# A helical minibinder on a small heat shock protein domain

## The target and its site

The target is the SHSP domain-containing protein from Bacillus methanolicus, and the sequence used here may be one domain of it. Small heat shock proteins are chaperones that help keep unfolding proteins from aggregating.

Target sequence: MADKNVQPFDIKAMEKWLENFFLDPLTSYMDEIAFRVDIFETETEIIVEALLPGYERSHLSVYVEDNVLTISANHKPNQEAYNHHTRTRKMEFPCSIINKQIHAVFQNGILEVILSKTTPGTGKNRKIAIS

The site combines two kinds of surface. Helices near the start of the chain present a greasy, largely aromatic face that includes Trp17, Leu18, Phe21 and Phe22, with Phe9 and Ile11 close by. Beside it, strands and loops offer Phe40 and Ile47 among many acidic residues, notably Glu43, Glu45, Glu49 and Glu112.

The binder is a helical minibinder of 94 residues.

Starting design: SNPYDISEPAERVRDLSREELRRLHGELLRRFRRLQEAARSLSPELAEAIERVIKRVERFIERGEFTRRAAAAFLLVADLLEREVRVLAARAAQ

This is the structural model for those sequences.
Amino acid sequence: MADKNVQPFDIKAMEKWLENFFLDPLTSYMDEIAFRVDIFETETEIIVEALLPGYERSHLSVYVEDNVLTISANHKPNQEAYNHHTRTRKMEFPCSIINKQIHAVFQNGILEVILSKTTPGTGKNRKIAIS
Amino acid sequence: SNPYDISEPAERVRDLSREELRRLHGELLRRFRRLQEAARSLSPELAEAIERVIKRVERFIERGEFTRRAAAAFLLVADLLEREVRVLAARAAQ
């Protein structure tokens, strides 16, 4: 790629961008009381990354309803069964997501929910299987 | 064009496995260290800024947070810094 319109490099702008890129003041409170969720968008996908160290796949659920993605984490692996704690994050999107193909993968303490911008889904409220 | 458009770095990390993301974070750290060394004789201010980026990458590695979001951001910044180091090196060679 030929870069014929090179702009002068501004160190402060780069550092400010990087700082702001990792800040999310709207989710900072929810990160503290539930679990951290990063939302990341590519040209073809919306990728939701939930940081859930200490959880196992069997304790997690992902549900989609209209424009809302719900992630629930239902007690940590090393907790006693009678001391049940459920942490839930709900993420509202600008449009319906049930018409999108959605996949979920849990690996190394990170739950990744991938919503396709290009591949249609069933159009129904549903639980998303976690592989 | 927007130099902070994350779209191209995002596509580069889209299909990486968690192990590949872990390796990419290590590769990015080494890339930033090479850029910092090159920058020391060209722009001490830039070298100091690269040190702050290195510290941030190290924190992600230490915490095991090998997310696509972090990788894309660091790729974008590494590409920006590499272009600037090349510009400064070319000017110094004249």

All structures here are computer models, and effects on binding are judged from how those modelled interfaces score; nothing is measured. Each variant is built on the best design so far and compared with it.

## The strand edge and the Phe22 contact

Consider first Arg14→His in helix 1 together with Leu76→Met in helix 4. The pair is predicted to hurt binding, so the starting design stands. Before the changes, the binder's Arg14 hydrogen-bonds to the target's Thr44 and lies against its Glu45, while Leu76 rests on the target's Trp17. The new model does not place the partners reliably enough to read either new contact. The loss therefore cannot be explained from the structure, nor assigned to one change.

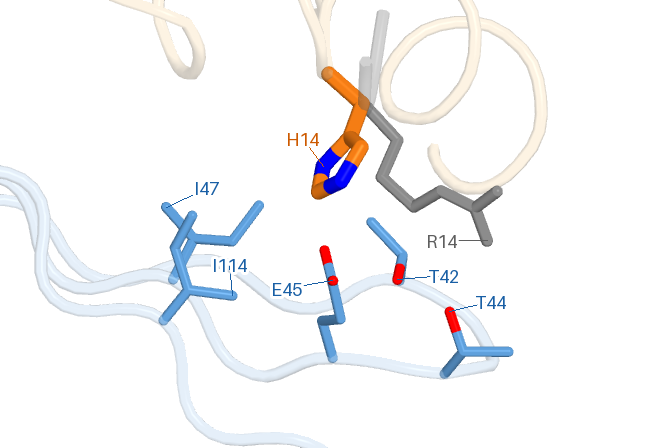
Close-up of Arg14→His, with the old side chain gray, the new one orange, and target residues Thr42, Thr44, Glu45, Ile47 and Ile114 blue. Here and below, any dashes link polar atoms that lie close in one sampled model; the discussion ignores those that don't recur across predictions.

Binding is evaluated for Phe60→His in helix 3 with Ala72→Val in helix 4, which by prediction neither helps nor hurts; the changes are not carried forward. His60 still contacts the target's Phe22, and Val72 still contacts its Phe40, as the original residues do. Histidine is also aromatic, which may be why it can stand in for phenylalanine here. Elsewhere, the binder's Glu65 gains a salt bridge with the target's Arg36, but Glu11 and Arg14 lose their hydrogen bonds to the target's Glu43 and Thr44.

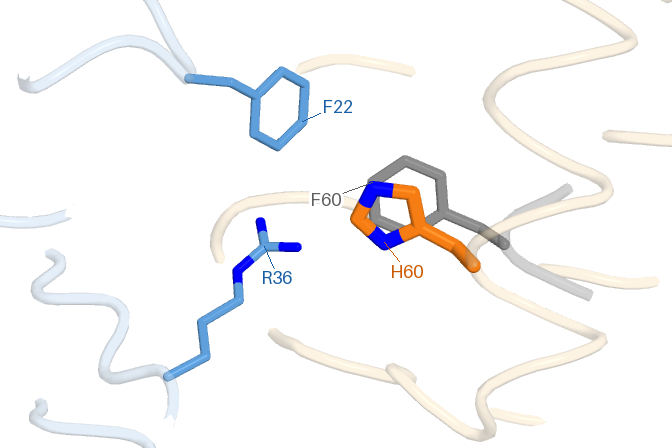
Close-up of Phe60→His, with target residues Phe22 and Arg36.

Applied to the best design so far, Glu11→Gln plus Arg14→Glu, both in helix 1, is predicted to be binding-neutral, and the design stays as it was. Glu11 hydrogen-bonds to the backbone of the target's Glu43 while sitting near that residue's like charge. Gln11 keeps a hydrogen bond to Glu43 without the charge. Glu14, however, comes close to the target's Glu45, another like charge, even as it hydrogen-bonds to Thr42 and Thr44. One plausible reading is that relief at one position offsets repulsion at the other.

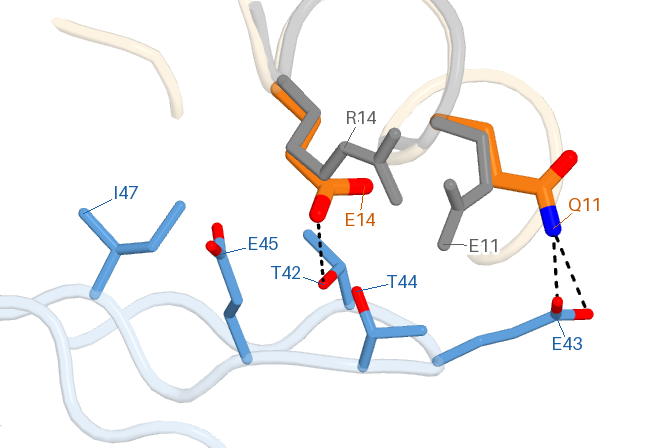
Close-up of Arg14→Glu and Glu11→Gln, with target residues Thr42, Glu43, Thr44, Glu45 and Ile47.

One would expect the Arg68→Lys variant, changed only at the start of helix 4, to bind the target more tightly than the best design so far, and it becomes the new best. Arg68 touches the target's Phe40 and Ile47, forms a salt bridge with Glu112, and hydrogen-bonds to Glu49 through its own backbone. Lys68 keeps all of this and also lies against Glu49 and Glu112. The likely benefit is a positive charge retained among acidic residues with somewhat fuller contact. Away from the change, the binder's Arg14 gains a salt bridge with the target's Glu45.

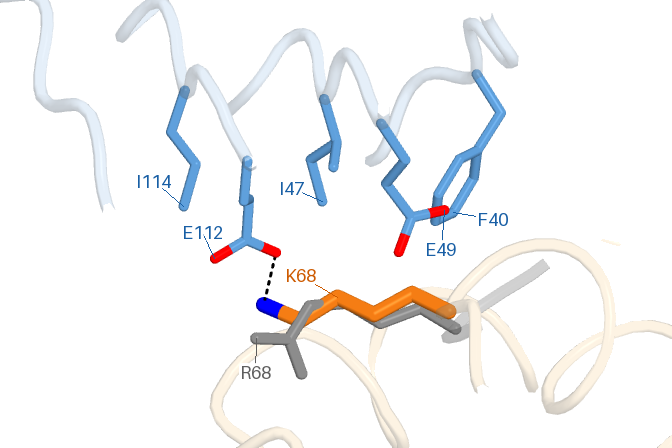
Close-up of Arg68→Lys, with target residues Phe40, Ile47, Glu49, Glu112 and Ile114.

## Between the acidic strands and Ile11

Predicted affinity class for Arg14→Leu, a single change in helix 1: compromised. The best design so far is kept. Its Arg14 contacts the target's Thr42 and Glu45, hydrogen-bonds to Thr44 and pairs in charge with Glu45. Leu14 makes no lasting contact, presumably because leucine can neither hydrogen-bond nor carry charge in this polar setting. The binder also shifts on the target: Ala10 leaves the target's Phe40 for Ile33, and Arg18 loses its salt bridge with Glu49.

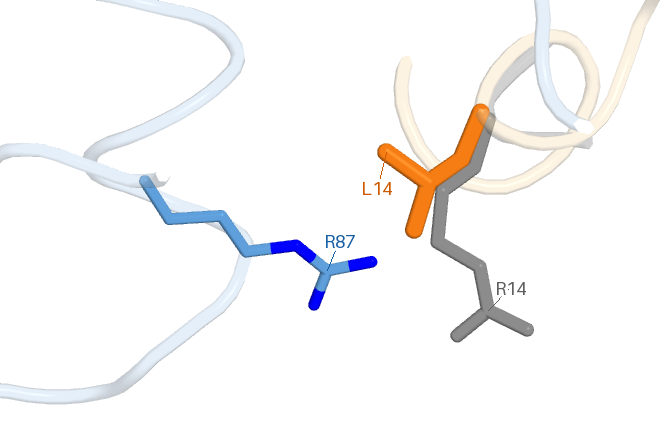
Close-up of Arg14→Leu, the old binder laid onto the new pose, with target residue Arg87.

Consider next Glu45→Gln in helix 3 with Ala73→Ser in helix 4. Together they are predicted to leave binding unchanged, and neither is adopted. The binder's Glu45 lies against the target's Ile11, whereas Gln45 only grazes it. Ala73 sits against the target's Trp17, Phe21 and Phe22, and Ser73 touches the same three. Serine is only slightly larger than alanine, which may explain why it is tolerated in this close aromatic setting.

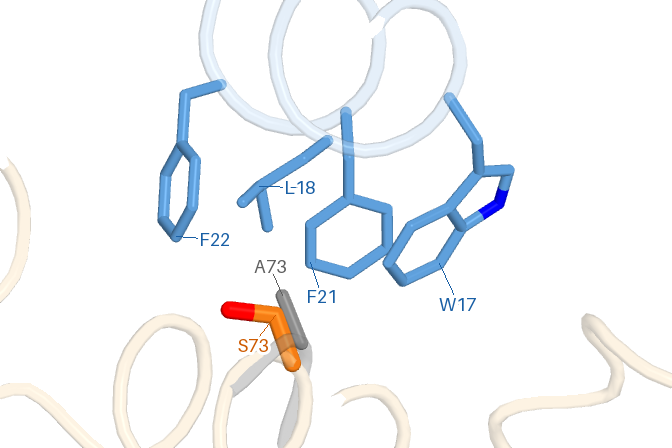
Close-up of Ala73→Ser, with target residues Trp17, Leu18, Phe21 and Phe22.

Binding is evaluated for Lys68→Phe in helix 4, which is predicted to hurt it; Lys68 remains. Phe68 still lies against the target's Phe40, Glu49 and Glu112 and keeps the backbone hydrogen bond to Glu49. What disappears is the salt bridge with Glu112, along with contact to Ile47. The probable cost is charge: an aromatic ring can cover Phe40 but cannot neutralize the neighboring acids.

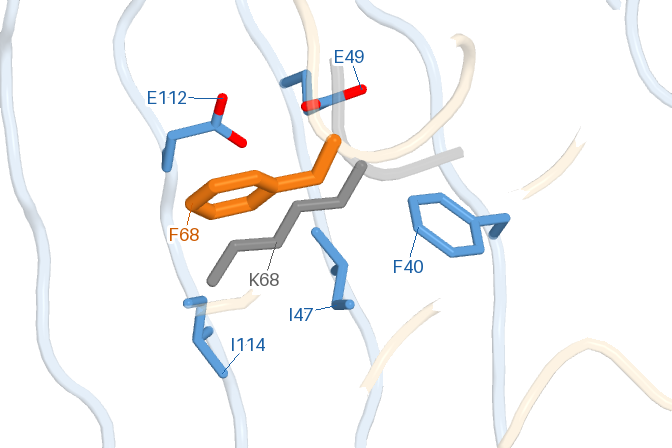
Close-up of Lys68→Phe, with target residues Phe40, Ile47, Glu49, Glu112 and Ile114.

Applied to the best design so far, the combination of Leu46→Tyr in helix 3 with Ala72→Val and Arg91→Glu in helix 4 is predicted to favor binding, and all three changes are carried forward. Tyr46 touches the target's Phe9 and Ile11, just as Leu46 does. Val72 reaches the target's Phe40, where Ala72 currently has no lasting contact; its larger apolar side chain may help there. Residue 91 has at most a fleeting contact with the target's Val6 before the change and none after. The binder's Ala49 also gains contact with Ile11 and Glu15. Since the three arrive together, none can claim the improvement, and Ala72→Val is neutral in its earlier pairing.

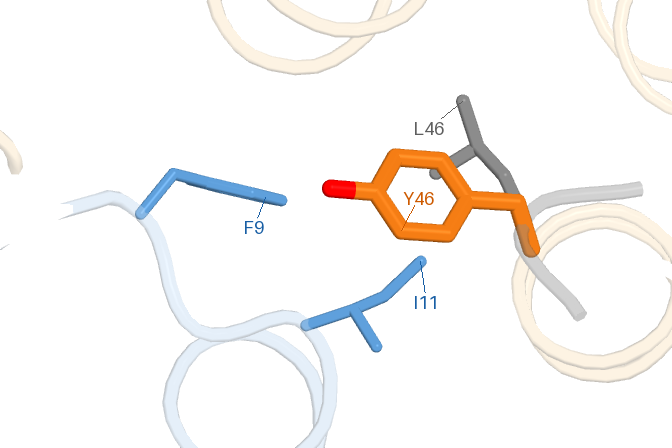
Close-up of Leu46→Tyr, with target residues Phe9 and Ile11.

## The Trp17 and Phe21 face, and the strand beside it

One would expect the variant with Ile6→Glu in helix 1 and Leu76→Val in helix 4 to bind the target far more weakly than the best design so far, which is retained. Ile6 lies against the target's Trp17 and Phe21; Glu6 keeps only Trp17. Val76 still touches Trp17, as Leu76 does. A charged side chain against aromatic rings is the likelier problem, but this pair alone cannot prove it.

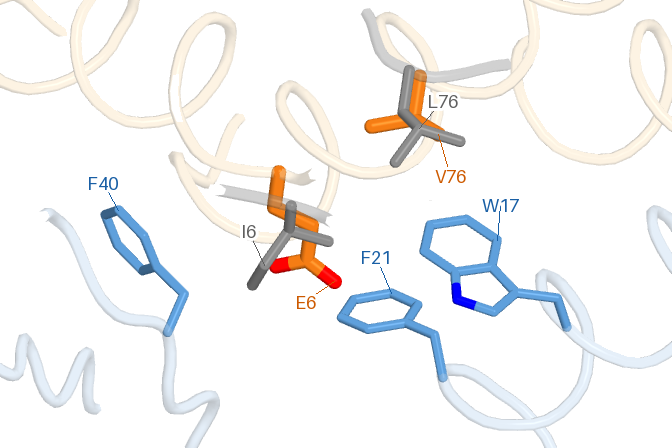
Close-up of Ile6→Glu and Leu76→Val, with target residues Trp17, Phe21 and Phe40.

Predicted affinity class for Arg14→Ser in helix 1 with Glu45→Arg in helix 3: severely compromised. Neither change is kept. Arg14 lies along the target's Thr42 and Glu45, while Ser14 has no lasting contact, probably because it is too short to span the gap. On helix 3, Arg45 merely brushes the target's Ile11. The binder's Glu65 meanwhile loses its salt bridge with the target's Arg36 and its contact with Leu51. How the damage divides between the two changes is unresolved.

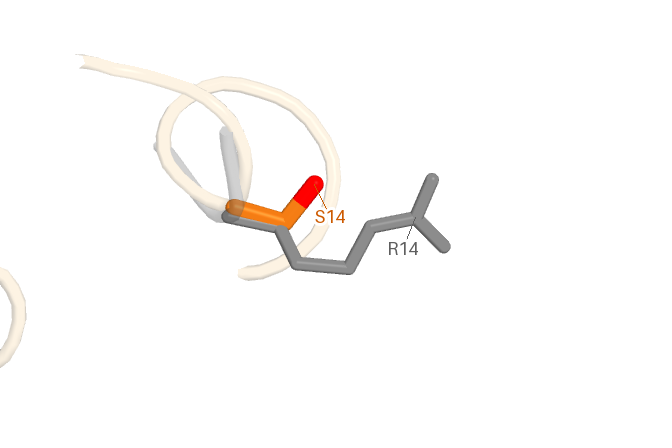
Close-up of Arg14→Ser, the old binder laid onto the new pose, with no target residue close enough to be drawn.

Consider Arg69→Tyr and Ala73→Val, both in helix 4. The model predicts a large loss of binding, and the best design so far is unchanged. Arg69 is a hub: its side chain hydrogen-bonds to the backbone of the target's Phe21 and Ile39 and lies against Phe21, Asp38 and Phe40, while its own backbone hydrogen-bonds to Glu49. Ala73 nestles against Trp17, Phe21 and Phe22. The variant's placement is too uncertain to read new contacts. Tyrosine lacks the positive charge that suits Asp38, though the added bulk of Val73 could matter just as much.

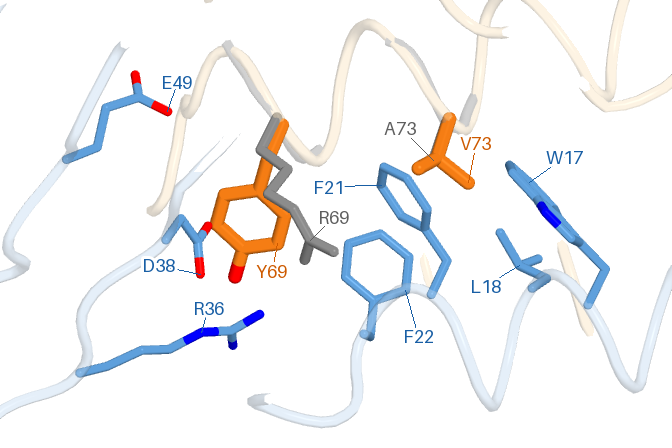
Close-up of Arg69→Tyr and Ala73→Val, the variant laid onto the earlier design's pose, with target residues Trp17, Leu18, Phe21, Phe22, Arg36, Asp38 and Glu49.

Binding is evaluated for Ile6→Glu alone, which is predicted to hurt it badly; Ile6 stays. Here Glu6 contacts the target's Phe21 but no longer Trp17, and the binder's Glu65 loses its salt bridge with the target's Arg36. With no companion change to blame, the result assigns a large predicted penalty to glutamate at position 6, consistent with placing charge on an aromatic surface.

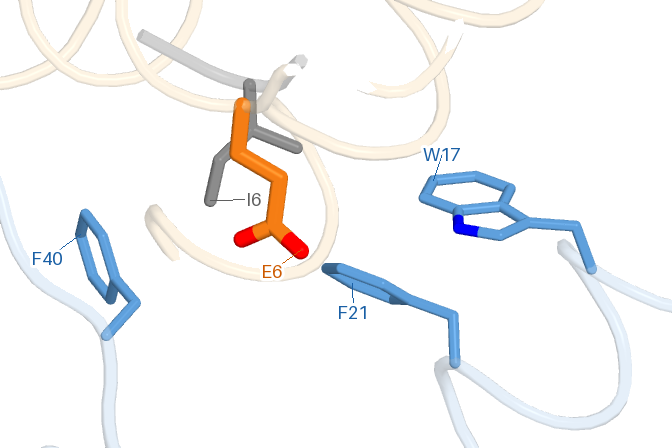
Close-up of Ile6→Glu, with target residues Trp17, Phe21 and Phe40.

Applied to the best design so far, Lys68→Asp with Glu84→Val, both in helix 4, is predicted to disfavor binding strongly, and neither change is adopted. Lys68 touches the target's Phe40 and Glu49 and forms a salt bridge with Glu112. Asp68 has no lasting contact, and the binder shifts. Val84 still reaches the target's Phe9, as Glu84 does. Repulsion between aspartate and the nearby glutamates is a reasonable suspect, although the paired change leaves some doubt.

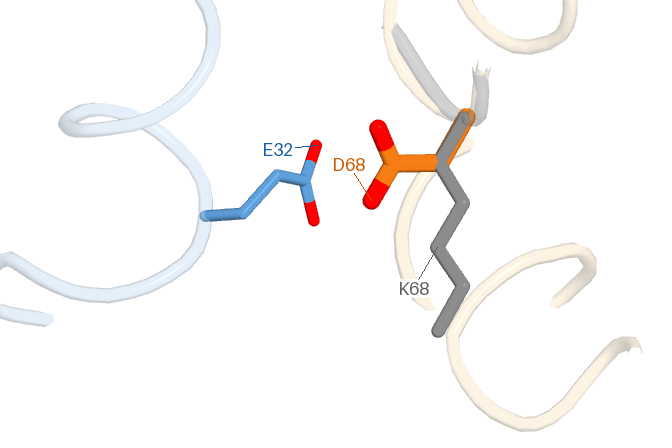
Close-up of Lys68→Asp, the old binder laid onto the new pose, with target residue Glu32.

## Helix 4 on the aromatic face, and the loop before it

One would expect the variant with Leu76→Tyr and Glu84→Asp in helix 4 to bind the target far more weakly than the best design so far, which stands. Yet Tyr76 still contacts the target's Trp17, and Asp84 still contacts Phe9. The visible losses are elsewhere: Tyr4 gives up its hydrogen bond to the backbone of the target's Met14, and Ala10 leaves Phe40. The contacts at the changed positions do not account for so large an effect.

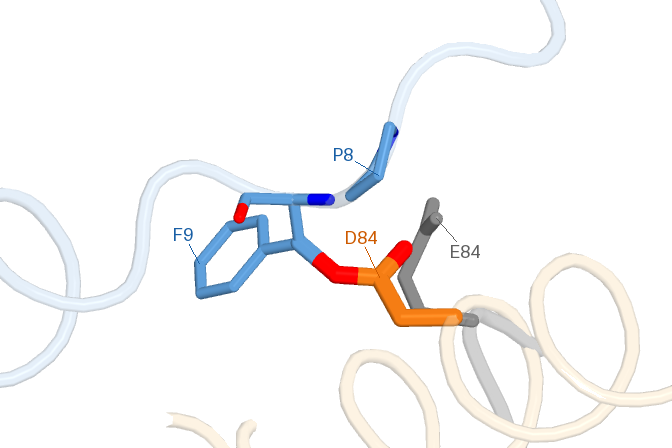
Close-up of Glu84→Asp, with target residues Pro8 and Phe9.

Predicted affinity class for Leu76→Ile, a single change: compromised. Leucine is retained. Ile76 still lies against the target's Trp17, but the binder's Ile6 leaves that same residue, and the hydrogen bonds from Tyr4 and Glu11 to the target's backbone are lost. Isoleucine matches leucine in size and polarity but branches closer to the backbone, so shape is the probable difference.

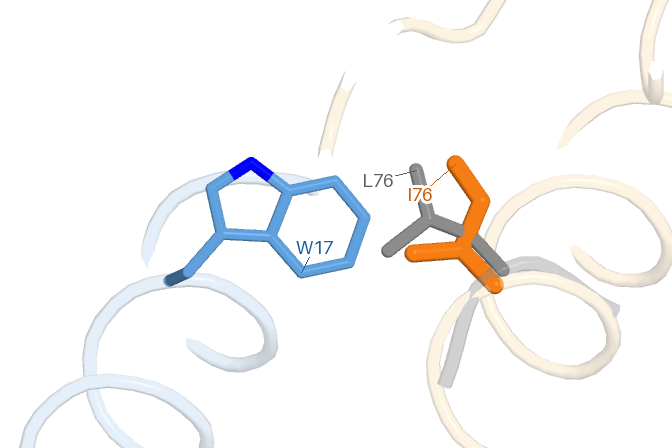
Close-up of Leu76→Ile, with target residue Trp17.

Consider Phe74→Met, also alone in helix 4. It is predicted to hurt binding, and Phe74 is kept. Phe74 lies against the target's Phe22; Met74 touches both Phe22 and Leu18, so local contact is not reduced. Methionine has no aromatic ring to set against Phe22, which may be part of the cost. The binder's Ala10 and Val53 also lose contact with the target's Phe40 and Leu18.

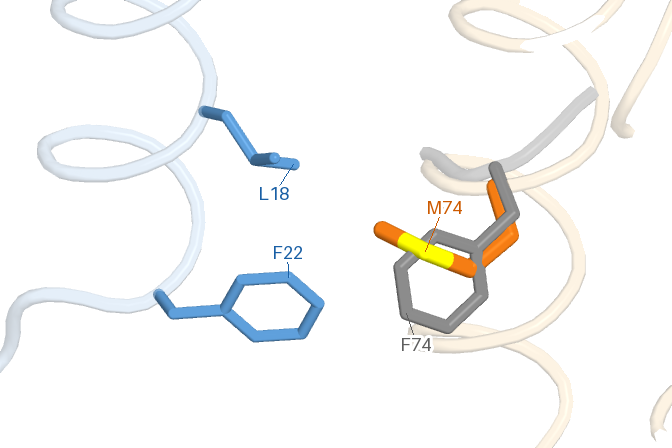
Close-up of Phe74→Met, with target residues Leu18 and Phe22.

Binding is evaluated for Ile6→Trp in helix 1, which is predicted to hurt it severely; the best design so far still holds Ile6. Trp6 covers the target's Trp17 and Phe21, as Ile6 does, and adds Phe40. More contact thus accompanies a much poorer prediction. Tryptophan's far greater bulk may be hard to accommodate, though the contacts do not show this directly.

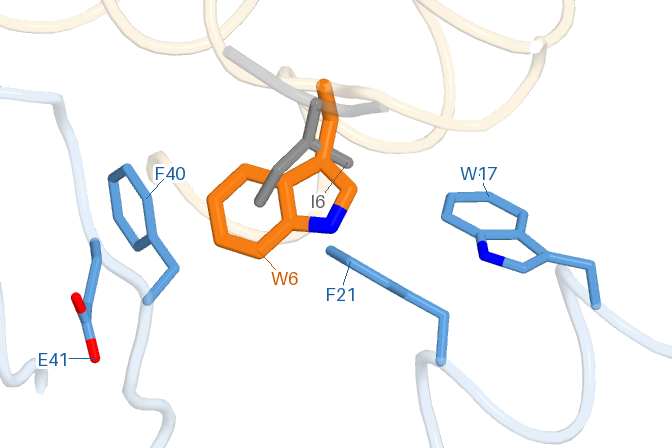
Close-up of Ile6→Trp, with target residues Trp17, Phe21, Phe40 and Glu41.

Applied to the best design so far, Ser7→Thr in helix 1 with Phe66→Gln in the loop before helix 4 is predicted to favor binding, and both changes are carried forward. Neither position has a firm hold on the target: Thr7 just grazes Glu43, and residue 66 just grazes Ile110 before and after. Elsewhere, the binder's Val13 gains contact with Phe40, and Thr67 gains a hydrogen bond to Asp38. That hydrogen bond also appears in variants predicted to be worse, so it cannot be the whole explanation, and credit between the two changes stays open.

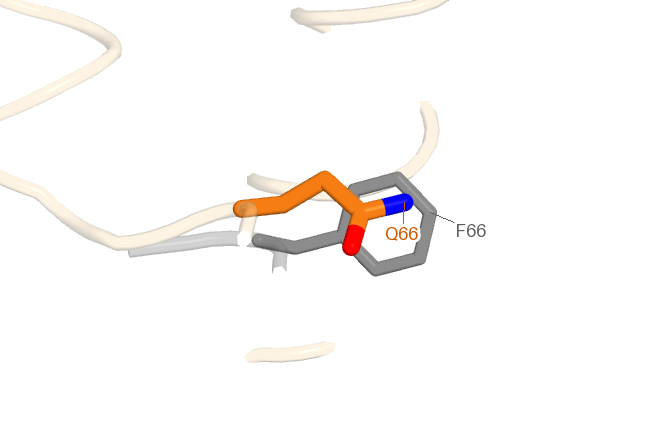
Close-up of Phe66→Gln, with no target residue close enough to be drawn.

One would expect the variant with Ile6→Glu and Leu76→Val, a pair seen before but now set in the improved background, to bind the target far more weakly than the best design so far. The pair is again left out. Glu6 touches the target's Trp17 and Phe21, where Ile6 now touches only Trp17, and Val76 keeps its contact with Trp17. Contact is therefore not what is missing; the charge of Glu6 on an aromatic surface remains the simplest inference.

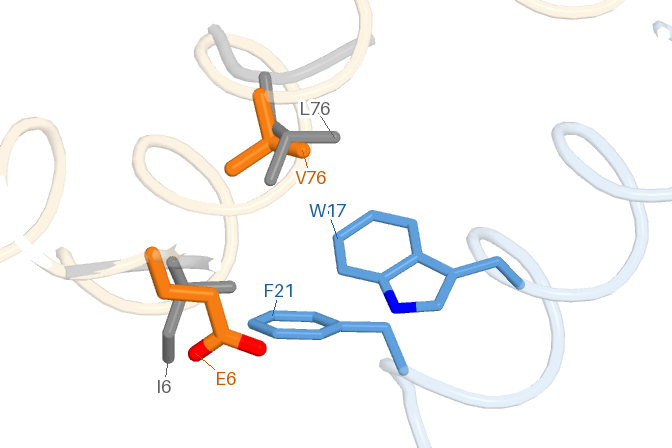
Close-up of Ile6→Glu and Leu76→Val, with target residues Trp17 and Phe21.

## The whole complex

The overall best is the design carrying Arg68→Lys, Leu46→Tyr, Ala72→Val, Arg91→Glu, Ser7→Thr and Phe66→Gln. It is predicted to bind far better than the starting design, with a confidently modelled interface, but whether it binds in reality is unknown.

Final design: SNPYDITEPAERVRDLSREELRRLHGELLRRFRRLQEAARSLSPEYAEAIERVIKRVERFIERGEQTKRAAVAFLLVADLLEREVRVLAAEAAQ

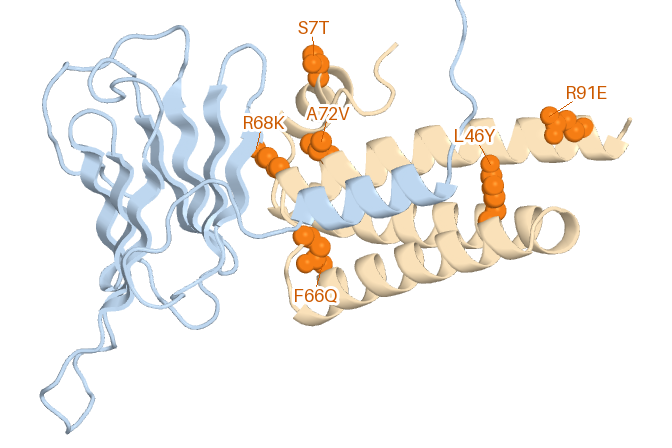
The whole final complex, with the target pale blue, the binder pale orange, and side chains that differ from the start shown as orange spheres.

## What this target wants from a binder

The predictions favor a binder that matches the site's two characters. Against Trp17, Phe21 and Phe22, they favor fitted, uncharged side chains: isoleucine at position 6, where both glutamate and tryptophan fare far worse, leucine at 76, where even isoleucine costs binding, and phenylalanine at 74. Position 73 appears to accept alanine or serine; valine there is doubtful, having been tried only beside Arg69→Tyr.

Against the acidic strands, the predictions favor lysine at position 68, ahead of arginine and phenylalanine. Aspartate looks poor there too, though it was tried only in a pair. At position 14 a side chain that reaches the threonines and hydrogen-bonds seems useful: leucine is worse, while glutamate is tolerated alongside Glu11→Gln. Arg69 appears valuable for its many contacts, but its only test is a paired one. Arg18 and Arg52 form salt bridges with target glutamates and are sensible to keep, although neither is tested.

What to avoid is charge on the aromatic face, lost positive charge beside Glu49 and Glu112, and bulk added merely to gain contact. Touching more of the target does not guarantee a better prediction, and changes with little direct contact can accompany a gain.